Designing a small protein to grip a greasy helix on a DUF4365 domain

A greasy, aromatic surface poses a particular problem for a small binding protein. It rewards nonpolar side chains that cover it, but it has little use for charge, and its bulky rings leave room for some shapes and not others. The target here is a DUF4365 domain-containing protein from the cyanobacterium Planktothrix, and the site is of this kind: one face of a helix, the loop that follows it, and a short stretch near the end of the chain. The binder is a 63-residue miniprotein that meets it with a helix and several strands.

Target sequence: MSQLYQFSQNLAIGKQGEWQMIIFFIWLGFTQVELEEVYQHQLERQGYPLIVDVSDRPDYQEQEIDLLLYNHPDKCPISVEVKKQPSALKWGNLFFQITNHRGDPGWGDKSNAHYFAFIVPDSEILLVKRSKLSALTRKHQFQLKTMDNGEEGLLIPVSDVRNICDPDKIIPIPKLA

Starting binder sequence: MKLEPGEYYNLIVIDEDGEETEYTIYNMYDLQVKLIEAKAAGNRAIVEIVKDGKVLETITLRR

Predicted complex (target, then binder):
């Protein structure tokens, strides 16, 4: 199995969560634009709300931010970090990373996003305020899990995360009906 | 968001009667246009990323 094939597969997995969120926001009425186009929309005061994918930009990668949502020309954007949780449907827990596979602070402690968008495949998207999730992890002693690749994180029951979501931020995505 | 080489979108639009219309779409701009049209018509939609005849990812969009 070639090293190039394995790298390509890993990259595709990492990007696929952002595409789902972009499609979902377009469905809600957002227009996807490039970051460089936002200034013109602001000047013209047209085309809102806007969504921008910044996940490939180094300064946003450093902040753990994937998406910017511009709801109004006079307001700062809302930032979103997308985390796909492929095992959450079966096991009932989200993985909230504290230490990444390199031993550095994980996205759970590092992110500057306003919201996490947790994608539970074939079930739901939980769009949760980062500040509320951080407060939950400080209030409760969730199980610490060390993964085979050296990642460490908290196992947070999906129900506990759902309980701190605003009801309109819990979006069903069931398998094909 | 950009598709990798060989990837395309499959869009399935589902009306109130459950009738499905499928579209093969090769870029985000054309997909966005179709999604706006489907939403305005009150339809549901399913978007898939497809490569080599395999569905790689799916999202279901409710009315």
């Amino acid at each position: 199995m070639s090293q190039l094939y394995q790298f390509s597969q890993n990259l595709a997995i990492g990007k696929q969560g952002e595409w789902q969120m972009i499609i979902f926001f377009i469905w809600l009425g957002f227009t996807q634009v490039e970051l460089e186009e936002v200034y013109q929309h602001q000047l013209e005061r047209q085309g809102y709300p806007l969504i921008v994918d910044v996940s490939d930009r180094p300064d946003y990668q450093e902040q753990e931010i994937d998406l910017l949502l511009y709801n109004h020309p006079d307001k700062c954007p809302i930032s979103v970090e997308v985390k796909k949780q492929p095992s959450a449907l079966k096991w009932g827990n989200l993985f909230f990373q504290i230490t990444n596979h390199r031993g550095d602070p994980g996205w759970g402690d590092k992110s500057n996003a306003h919201y996490f968008a947790f994608i539970v495949p074939d079930s739901e998207i939980l769009l949760v305020k980062r500040s509320k999730l951080s407060a939950l992890t400080r209030k409760h002693q969730f199980q610490l899990k060390t993964m085979d690749n050296g990642e460490e994180g908290l196992l947070i029951p999906v129900s506990d995360v759902r309980n701190i979501c605003d009801p309109d931020k819990i979006i069903p995505i069931p398998k094909l009906a | 968001m950009k598709l990798e080489p060989g990837e395309y979108y499959n869009l399935i639009v589902i009306d109130e009667d459950g009738e499905e219309t499928e579209y093969t779409i090769y870029n985000m701009y054309d997909l966005q246009v179709k999604l706006i049209e489907a939403k305005a018509a009150g339809n549901r939609a399913i978007v898939e990323i497809v490569k080599d005849g395999k569905v790689l990812e799916t999202i279901t969009l409710r009315r």

On the target, Trp19, Ile22, Ile23, Ile26 and Trp27 form the greasy helix face, Gln16 and Gln20 add polar groups beside it, and Pro174 and Leu176 lie near the chain's end. In the starting binder, Met1, Val47, Ile49 and Ile59 pack against Trp19, while Leu35, Ala38, Lys39, Ala45 and Leu61 gather around Trp27. The structures and the changes in binding described here are all a computational model's predictions, not observations. Each design below adds substitutions to the running best, which changes only when a design is predicted to improve on it.

The first design changes two neighbors on strand 4 of the binder, Glu57 to Asn and Thr58 to Ser. Glu57 packs on the target's Trp19, hydrogen-bonds to Gln20 and forms a salt bridge with Lys84; Thr58 offers a backbone hydrogen bond to Gln20. Engineered into the starting binder, the pair is predicted to tighten binding to the target. Asn57 gives up the salt bridge but keeps Trp19 and Gln20, and its side chain adds a hydrogen bond to the backbone of Gln16. Ser58 keeps its backbone bond. An uncharged amide probably suits this polar edge well. Both substitutions carry forward.

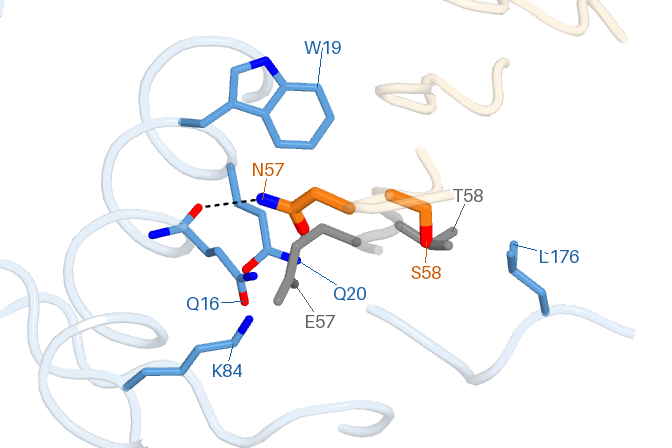
Glu57 to Asn and Thr58 to Ser, with the old side chains in gray, the new ones in orange, and the target's Gln16, Trp19, Gln20, Lys84 and Leu176 in blue. Only one of the repeated predictions is pictured each time, with dashes for its possible hydrogen bonds; the description keeps to bonds found in a majority of the models.

Next come Ala38 to Trp on the binder's helix and Ile46 to Leu on strand 3. Ala38 packs on the target's Trp27, and Ile46 on its Leu176. After these substitutions, the binder is predicted to hold on to the target more loosely than the running best does. Leu46 still meets Leu176, and the binder's Thr60 gains contact with Pro174, but Trp38 finds no lasting partner on the target. The large ring is probably too big for a place that alanine fills. The running best stays as it was.

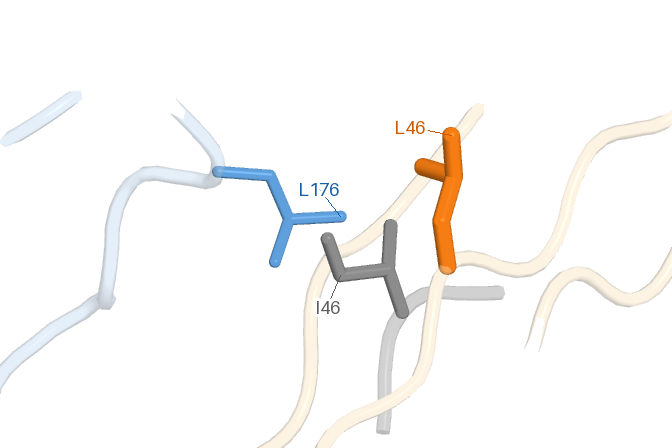
Ile46 to Leu on the binder, drawn with the target's Leu176.

Another design pairs Tyr9 to Ile on strand 1 with Leu61 to Ile on strand 4. Tyr9 packs on the target's Trp19, and Leu61 on Ile23 and Trp27. The pair is likely a setback. The model settles on no reliable placement for this variant, so no new contacts can be read. Losing the aromatic ring at position 9 may matter, as may the changed shape at 61, but the two are not separated. Neither is kept.

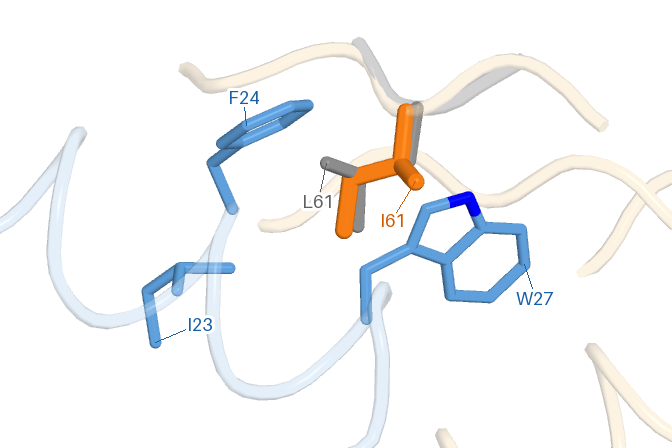
Leu61 to Ile, laid onto the earlier design's pose, with the target's Ile23, Phe24 and Trp27.

Two residues that both pack on the target's Trp27 change together in the next design: Lys39 to Tyr on the helix and Ala45 to Val on strand 3. The variant is annotated, by prediction, as affinity-lowering. Tyr39 and Val45 both still pack on Trp27, so the contacts do not explain the loss. The running best keeps Lys39 and Ala45.

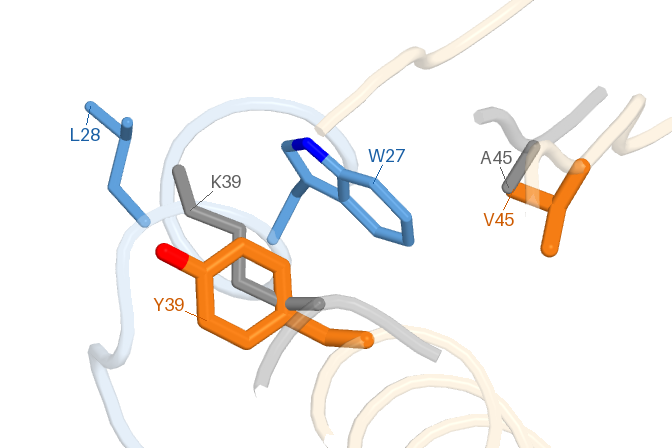
Lys39 to Tyr and Ala45 to Val, near the target's Trp27 and Leu28.

Here the substitutions are Asn43 to Gln, in a loop, and Ile49 to Pro, on strand 3. Asn43 only grazes the target's Trp27, whereas Ile49 packs on Trp19. With both in place, the binder is predicted to bind the target less readily. Gln43 is as marginal as Asn43 was. Pro49 now meets Ile13 instead, the whole pose shifts, Val47 and Ile59 lose Trp19, and Ser58 loses its backbone bond to Gln20. Proline cannot donate a backbone hydrogen bond and often disturbs strands, which may be the cause. Neither substitution is carried forward.

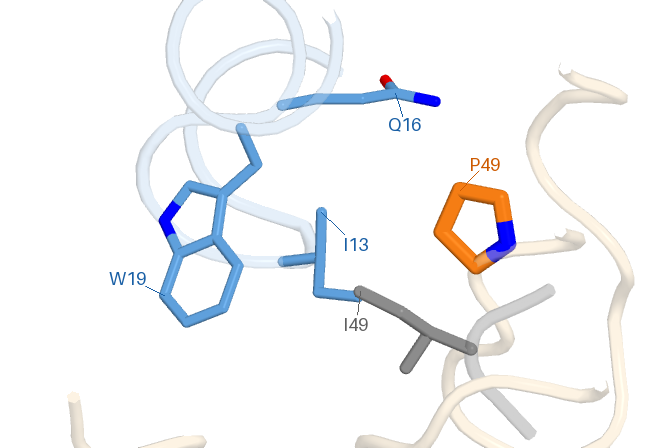
Ile49 to Pro, with the target's Ile13, Gln16 and Trp19.

The next design brings in two side-chain amides: Leu31 to Gln on the helix and Ala45 to Asn on strand 3. Leu31 lightly touches the target's Ile23, and Ala45 packs on Trp27. The binder with this pair should, by prediction, bind the target far less avidly than the running best. No dependable pose emerges to show what the new residues do. Polar groups placed against a greasy surface are a plausible reason, though the blame cannot be divided. The running best is unchanged.

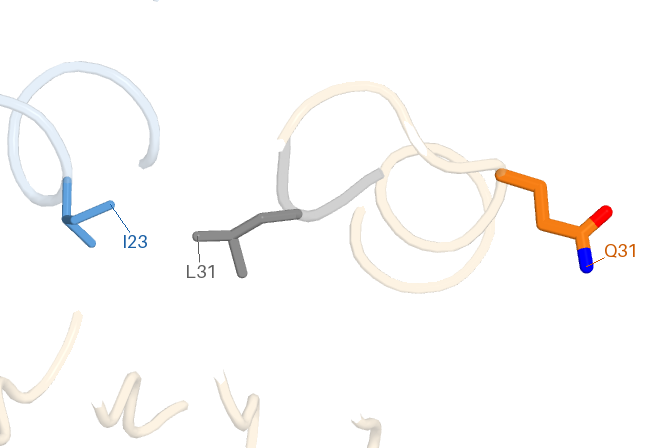
Leu31 to Gln, laid onto the earlier design's pose, with the target's Ile23.

Two arginines are replaced by aromatics in the following design, Arg44 to Trp on strand 3 and Arg62 to Phe on strand 4. Arg44 scarcely reaches the target's Trp27; Arg62 makes a backbone hydrogen bond to Trp27 and packs on Pro174. Engineered into the running best, the pair is predicted to leave binding about where it was. Trp44 now packs on Leu176, while Phe62 loses the backbone bond and only grazes Trp27 and Pro172. The gain and the loss may roughly cancel. With no clear advantage, the pair is set aside.

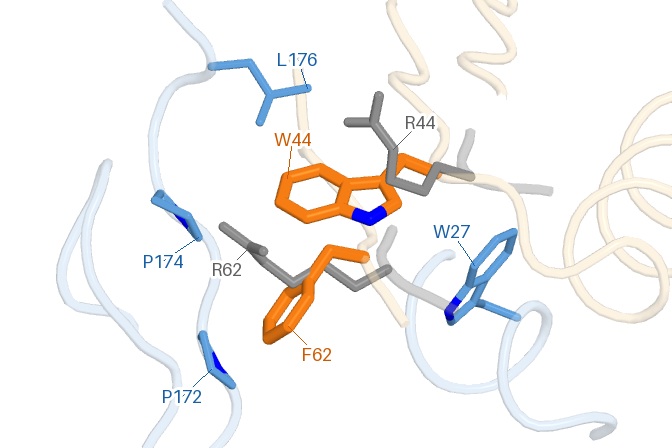
Arg62 to Phe and Arg44 to Trp, with the target's Trp27, Pro172, Pro174 and Leu176.

Tyr9 changes again, this time to Leu, along with Ile59 to Pro on strand 4. Tyr9 packs on the target's Trp19, and Ile59 spans Trp19, Gln20, Ile23 and Ile173. After these substitutions, the binder is expected to hold on to the target more loosely than the running best does. The predicted pose is too uncertain to give new contacts. Proline in a strand is a likely source of trouble, but the loss of the tyrosine ring could contribute. Both positions keep their earlier residues.

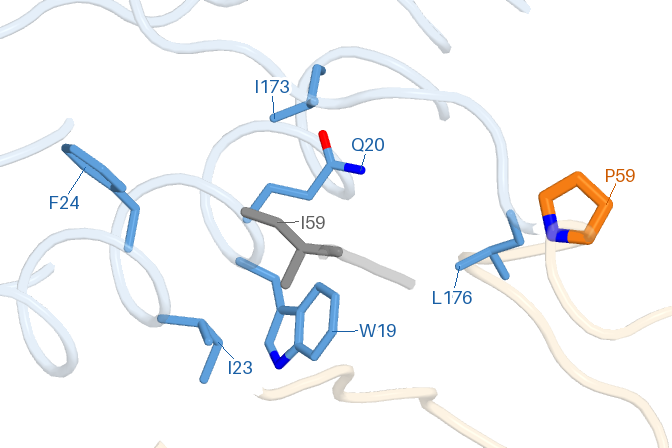
Ile59 to Pro, laid onto the earlier design's pose, with the target's Trp19, Gln20, Ile23, Phe24, Ile173 and Leu176.

The next pair is Ile49 to Val on strand 3 and Leu61 to Tyr on strand 4. Ile49 packs on the target's Trp19, and Leu61 on Ile23 and Trp27. The combination is likely a large setback. Again there is no trustworthy placement to examine. Tyrosine is bulkier than leucine and carries a polar hydroxyl, which may fit poorly among greasy neighbors, while valine offers less nonpolar surface than isoleucine. Neither is carried forward.

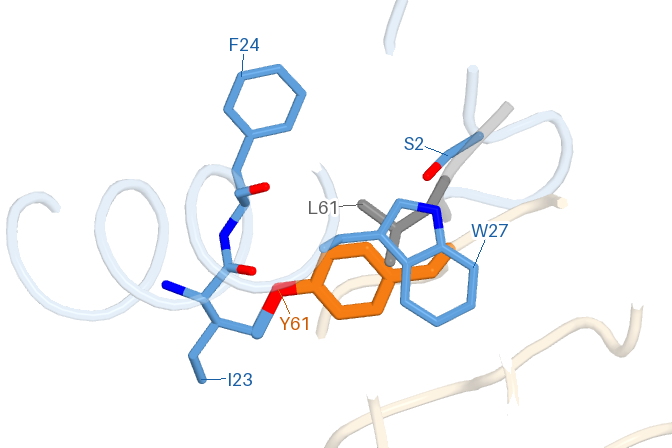
Leu61 to Tyr, with the target's Ser2, Ile23, Phe24 and Trp27.

In this design Glu48 becomes Arg on strand 3 and Arg62 becomes Ala on strand 4. Glu48 just brushes the target's Trp19; Arg62 makes a backbone hydrogen bond to Trp27 and packs on Pro174. The variant is annotated, by prediction, as affinity-enhancing. Arg48 still only brushes Trp19, and Ala62 keeps the backbone bond but lets go of Pro174. The contacts do not account for the gain, though they suggest that the long side chain at 62 is dispensable. Arg48 and Ala62 join the running best.

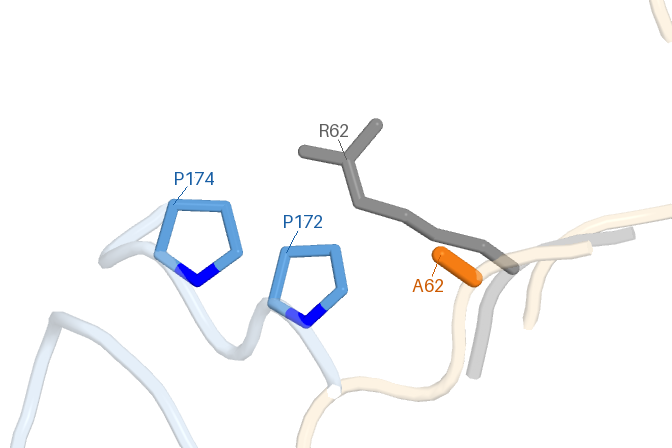
Arg62 to Ala, with the target's Pro172 and Pro174.

Two arginines now enter the region around the target's Trp27: Ala45 to Arg on strand 3 and Leu61 to Arg on strand 4. Ala45 packs on Trp27, and Leu61 on Phe24 and Trp27. The binder carrying both is predicted to bind the target much less readily. The model finds no convincing pose for it. Putting two long, charged side chains where small or greasy ones sat probably costs too much, although their separate effects are unknown. The running best stands.

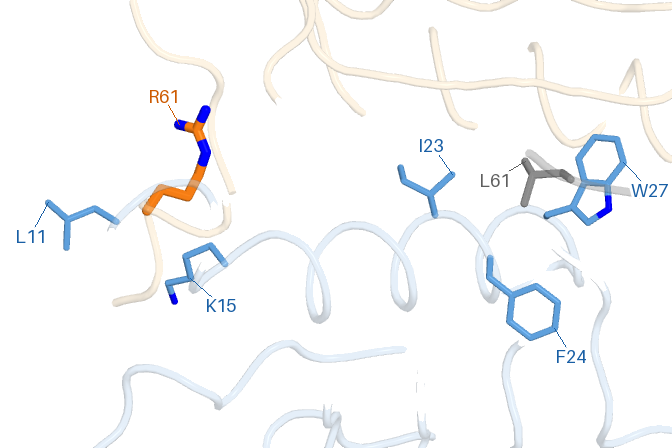
Leu61 to Arg, laid onto the earlier design's pose, with the target's Leu11, Lys15, Ile23, Phe24 and Trp27.

Near the target's Leu176, Ile14 on strand 1 becomes Tyr and Ile46 on strand 3 becomes Met. Ile14 barely reaches Leu176, while Ile46 packs on it. This binder should, by prediction, bind the target about as avidly as the running best. Tyr14 now packs on Leu176 and Met46 still does. Elsewhere, Met28 reaches Ile26, and the Thr60 side chain hydrogen-bonds to the backbone of Pro174. More contacts, evidently, need not mean tighter predicted binding. The pair is not adopted.

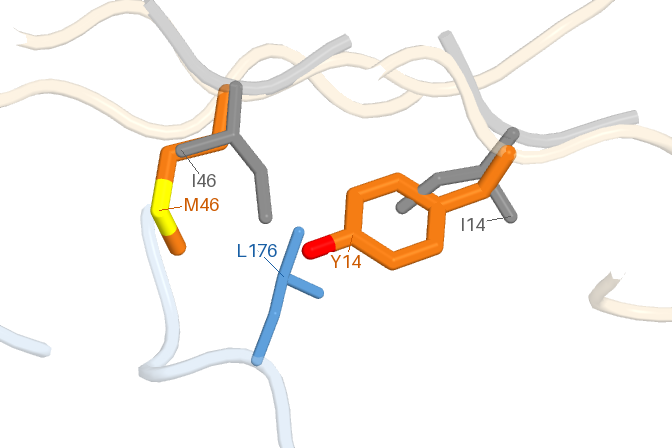
Ile46 to Met and Ile14 to Tyr, with the target's Leu176.

The next design combines Ile49 to Leu on strand 3 with Arg63 to Ala at the binder's end. Ile49 packs on the target's Trp19; Arg63 has no steady contact. Engineered into the running best, the pair is predicted to tighten binding by a large margin. Leu49 still packs on Trp19, and Ala63 just touches Trp27. Farther off, Met1 gains a backbone hydrogen bond to Gln32, Lys39 packs on Leu28, and Met28 moves from Ile23 to Ile26. Leucine's different shape may settle better against Trp19, but the pair leaves the credit undivided. Both are carried forward.

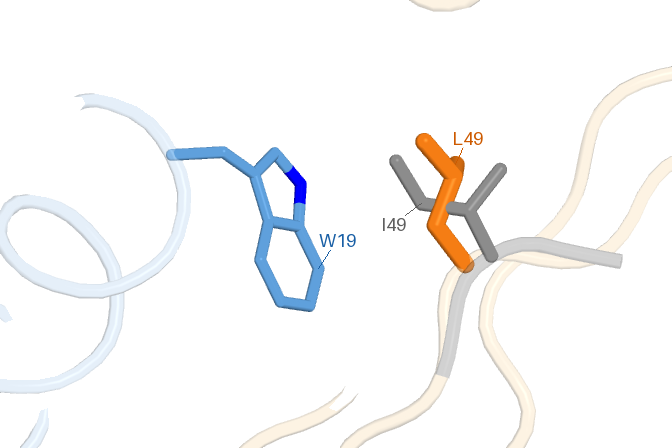
Ile49 to Leu, with the target's Trp19.

Asp17 to Lys, in a loop, now accompanies Val47 to Ala on strand 3. Asp17 has no steady contact with the target, while Val47 packs on Trp19 and Ile23. After these substitutions, the binder is predicted to hold on to the target more loosely than the running best does. Lys17 still touches nothing steadily, and Ala47 merely grazes Trp19 and Ile23. Lys39 also loses Leu28, and Met28 loses Ile26. The smaller alanine probably covers too little of the greasy surface. Asp17 and Val47 remain.

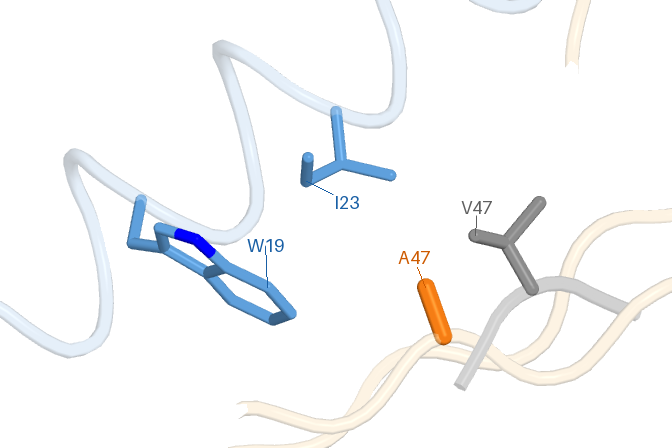
Val47 to Ala, with the target's Trp19 and Ile23.

A larger ring and a new charge come next, as Leu31 to Phe on the helix and Ser58 to Glu on strand 4. Leu31 lightly touches the target's Ile23; Ser58 makes its backbone hydrogen bond to Gln20. The pair is likely a setback. Phe31 packs more fully on Ile23 and Glu58 keeps the backbone bond, yet Tyr9 loses Trp19 and Ala38 loses Trp27. The bulk of phenylalanine or the charge of glutamate might be responsible, and the design cannot say which. The running best does not change.

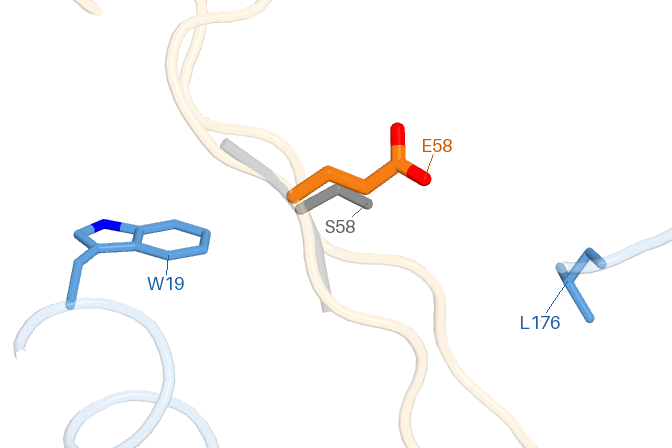
Ser58 to Glu, with the target's Trp19 and Leu176.

Here Met1 becomes Ser at the start of the binder, and Thr60 becomes Pro on strand 4. Met1 packs on the target's Trp19 and Ile22 and makes a backbone hydrogen bond to Gln32; Thr60 packs on Leu176. The variant is annotated, by prediction, as affinity-lowering. Pro60 touches Ile173, Pro174 and Leu176, but Ser1 leaves the greasy patch, its backbone bonding to Asp53 instead. Small, polar serine probably cannot replace methionine's nonpolar cover. Neither substitution is kept.

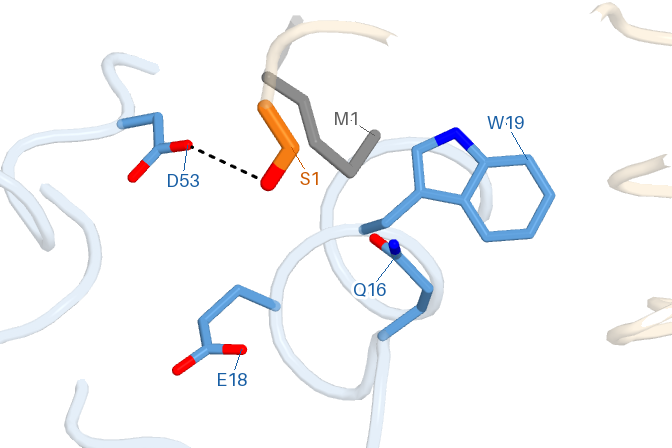
Met1 to Ser, with the old binder laid onto the new pose, and the target's Gln16, Glu18, Trp19 and Asp53.

Met1 to Ser returns, now with Val47 to Ala. In the running best, Met1 packs on the target's Trp19 and Ile22 and bonds through its backbone to Gln32, while Val47 packs on Trp19 and Ile23. With both changed, the binder is predicted to bind the target less readily. Ser1 only brushes Gln32 and Asp53, and Ala47 barely meets Trp19 and Ile23. The likely reason is a loss of nonpolar cover around Trp19. Both original residues stay.

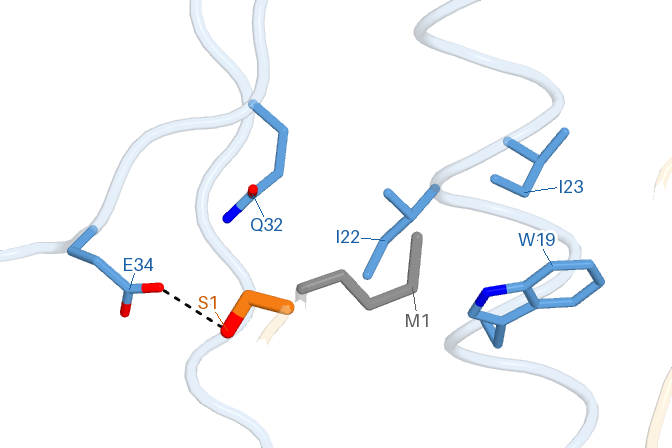
Met1 to Ser, with the target's Trp19, Ile22, Ile23, Gln32 and Glu34.

The overall best is therefore the design that introduced Leu49 and Ala63, which also carries Arg48, Asn57, Ser58 and Ala62. It is predicted to bind far more tightly than the starting binder.

Final binder sequence: MKLEPGEYYNLIVIDEDGEETEYTIYNMYDLQVKLIEAKAAGNRAIVRLVKDGKVLNSITLAA

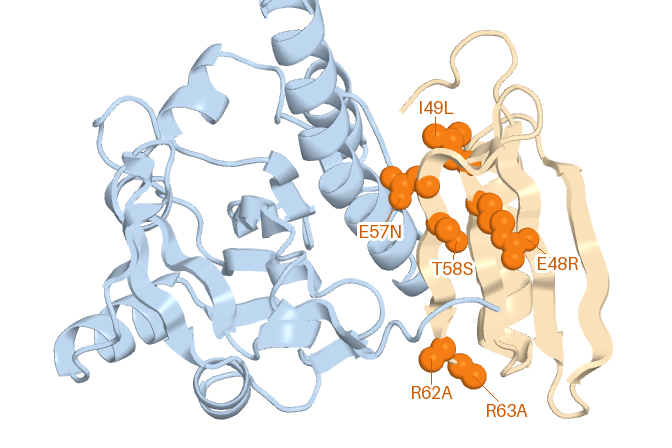
The whole final complex, with the target in pale blue, the binder in pale orange, and the side chains that differ from the start as orange spheres.

What the predictions favor is, above all, nonpolar cover for the target's Trp19 and Trp27. Around Trp19, they favor Met1, Tyr9, Val47, Leu49 and Ile59 on the binder. Serine at 1 and alanine at 47 lose contact there, and each appears only in designs predicted to be weaker. Leucine at 49 belongs to the largest predicted gain, whereas valine and proline there come with losses. Around Trp27, the favored residues are a small alanine at 38 and 45 and a leucine at 61. Every replacement tried at these three positions, whether bulky, polar or charged, sits in a weaker design, though always beside a second change.

At the polar edge, asparagine at 57 suits Gln16 and Gln20, and position 58 contributes through its backbone, so a small serine is enough. Alanine at 62 keeps its backbone bond to Trp27 without a long side chain. Near Leu176, position 46 seems more tolerant, since methionine there, paired with tyrosine at 14, leaves predicted binding about level.

The things to avoid are charge or side-chain amides facing the greasy helix, large rings where alanine fits, and proline within the binding strands. Since the substitutions were made in pairs, these remain tendencies rather than rules for single residues, and only experiment can show whether any of these designs truly binds.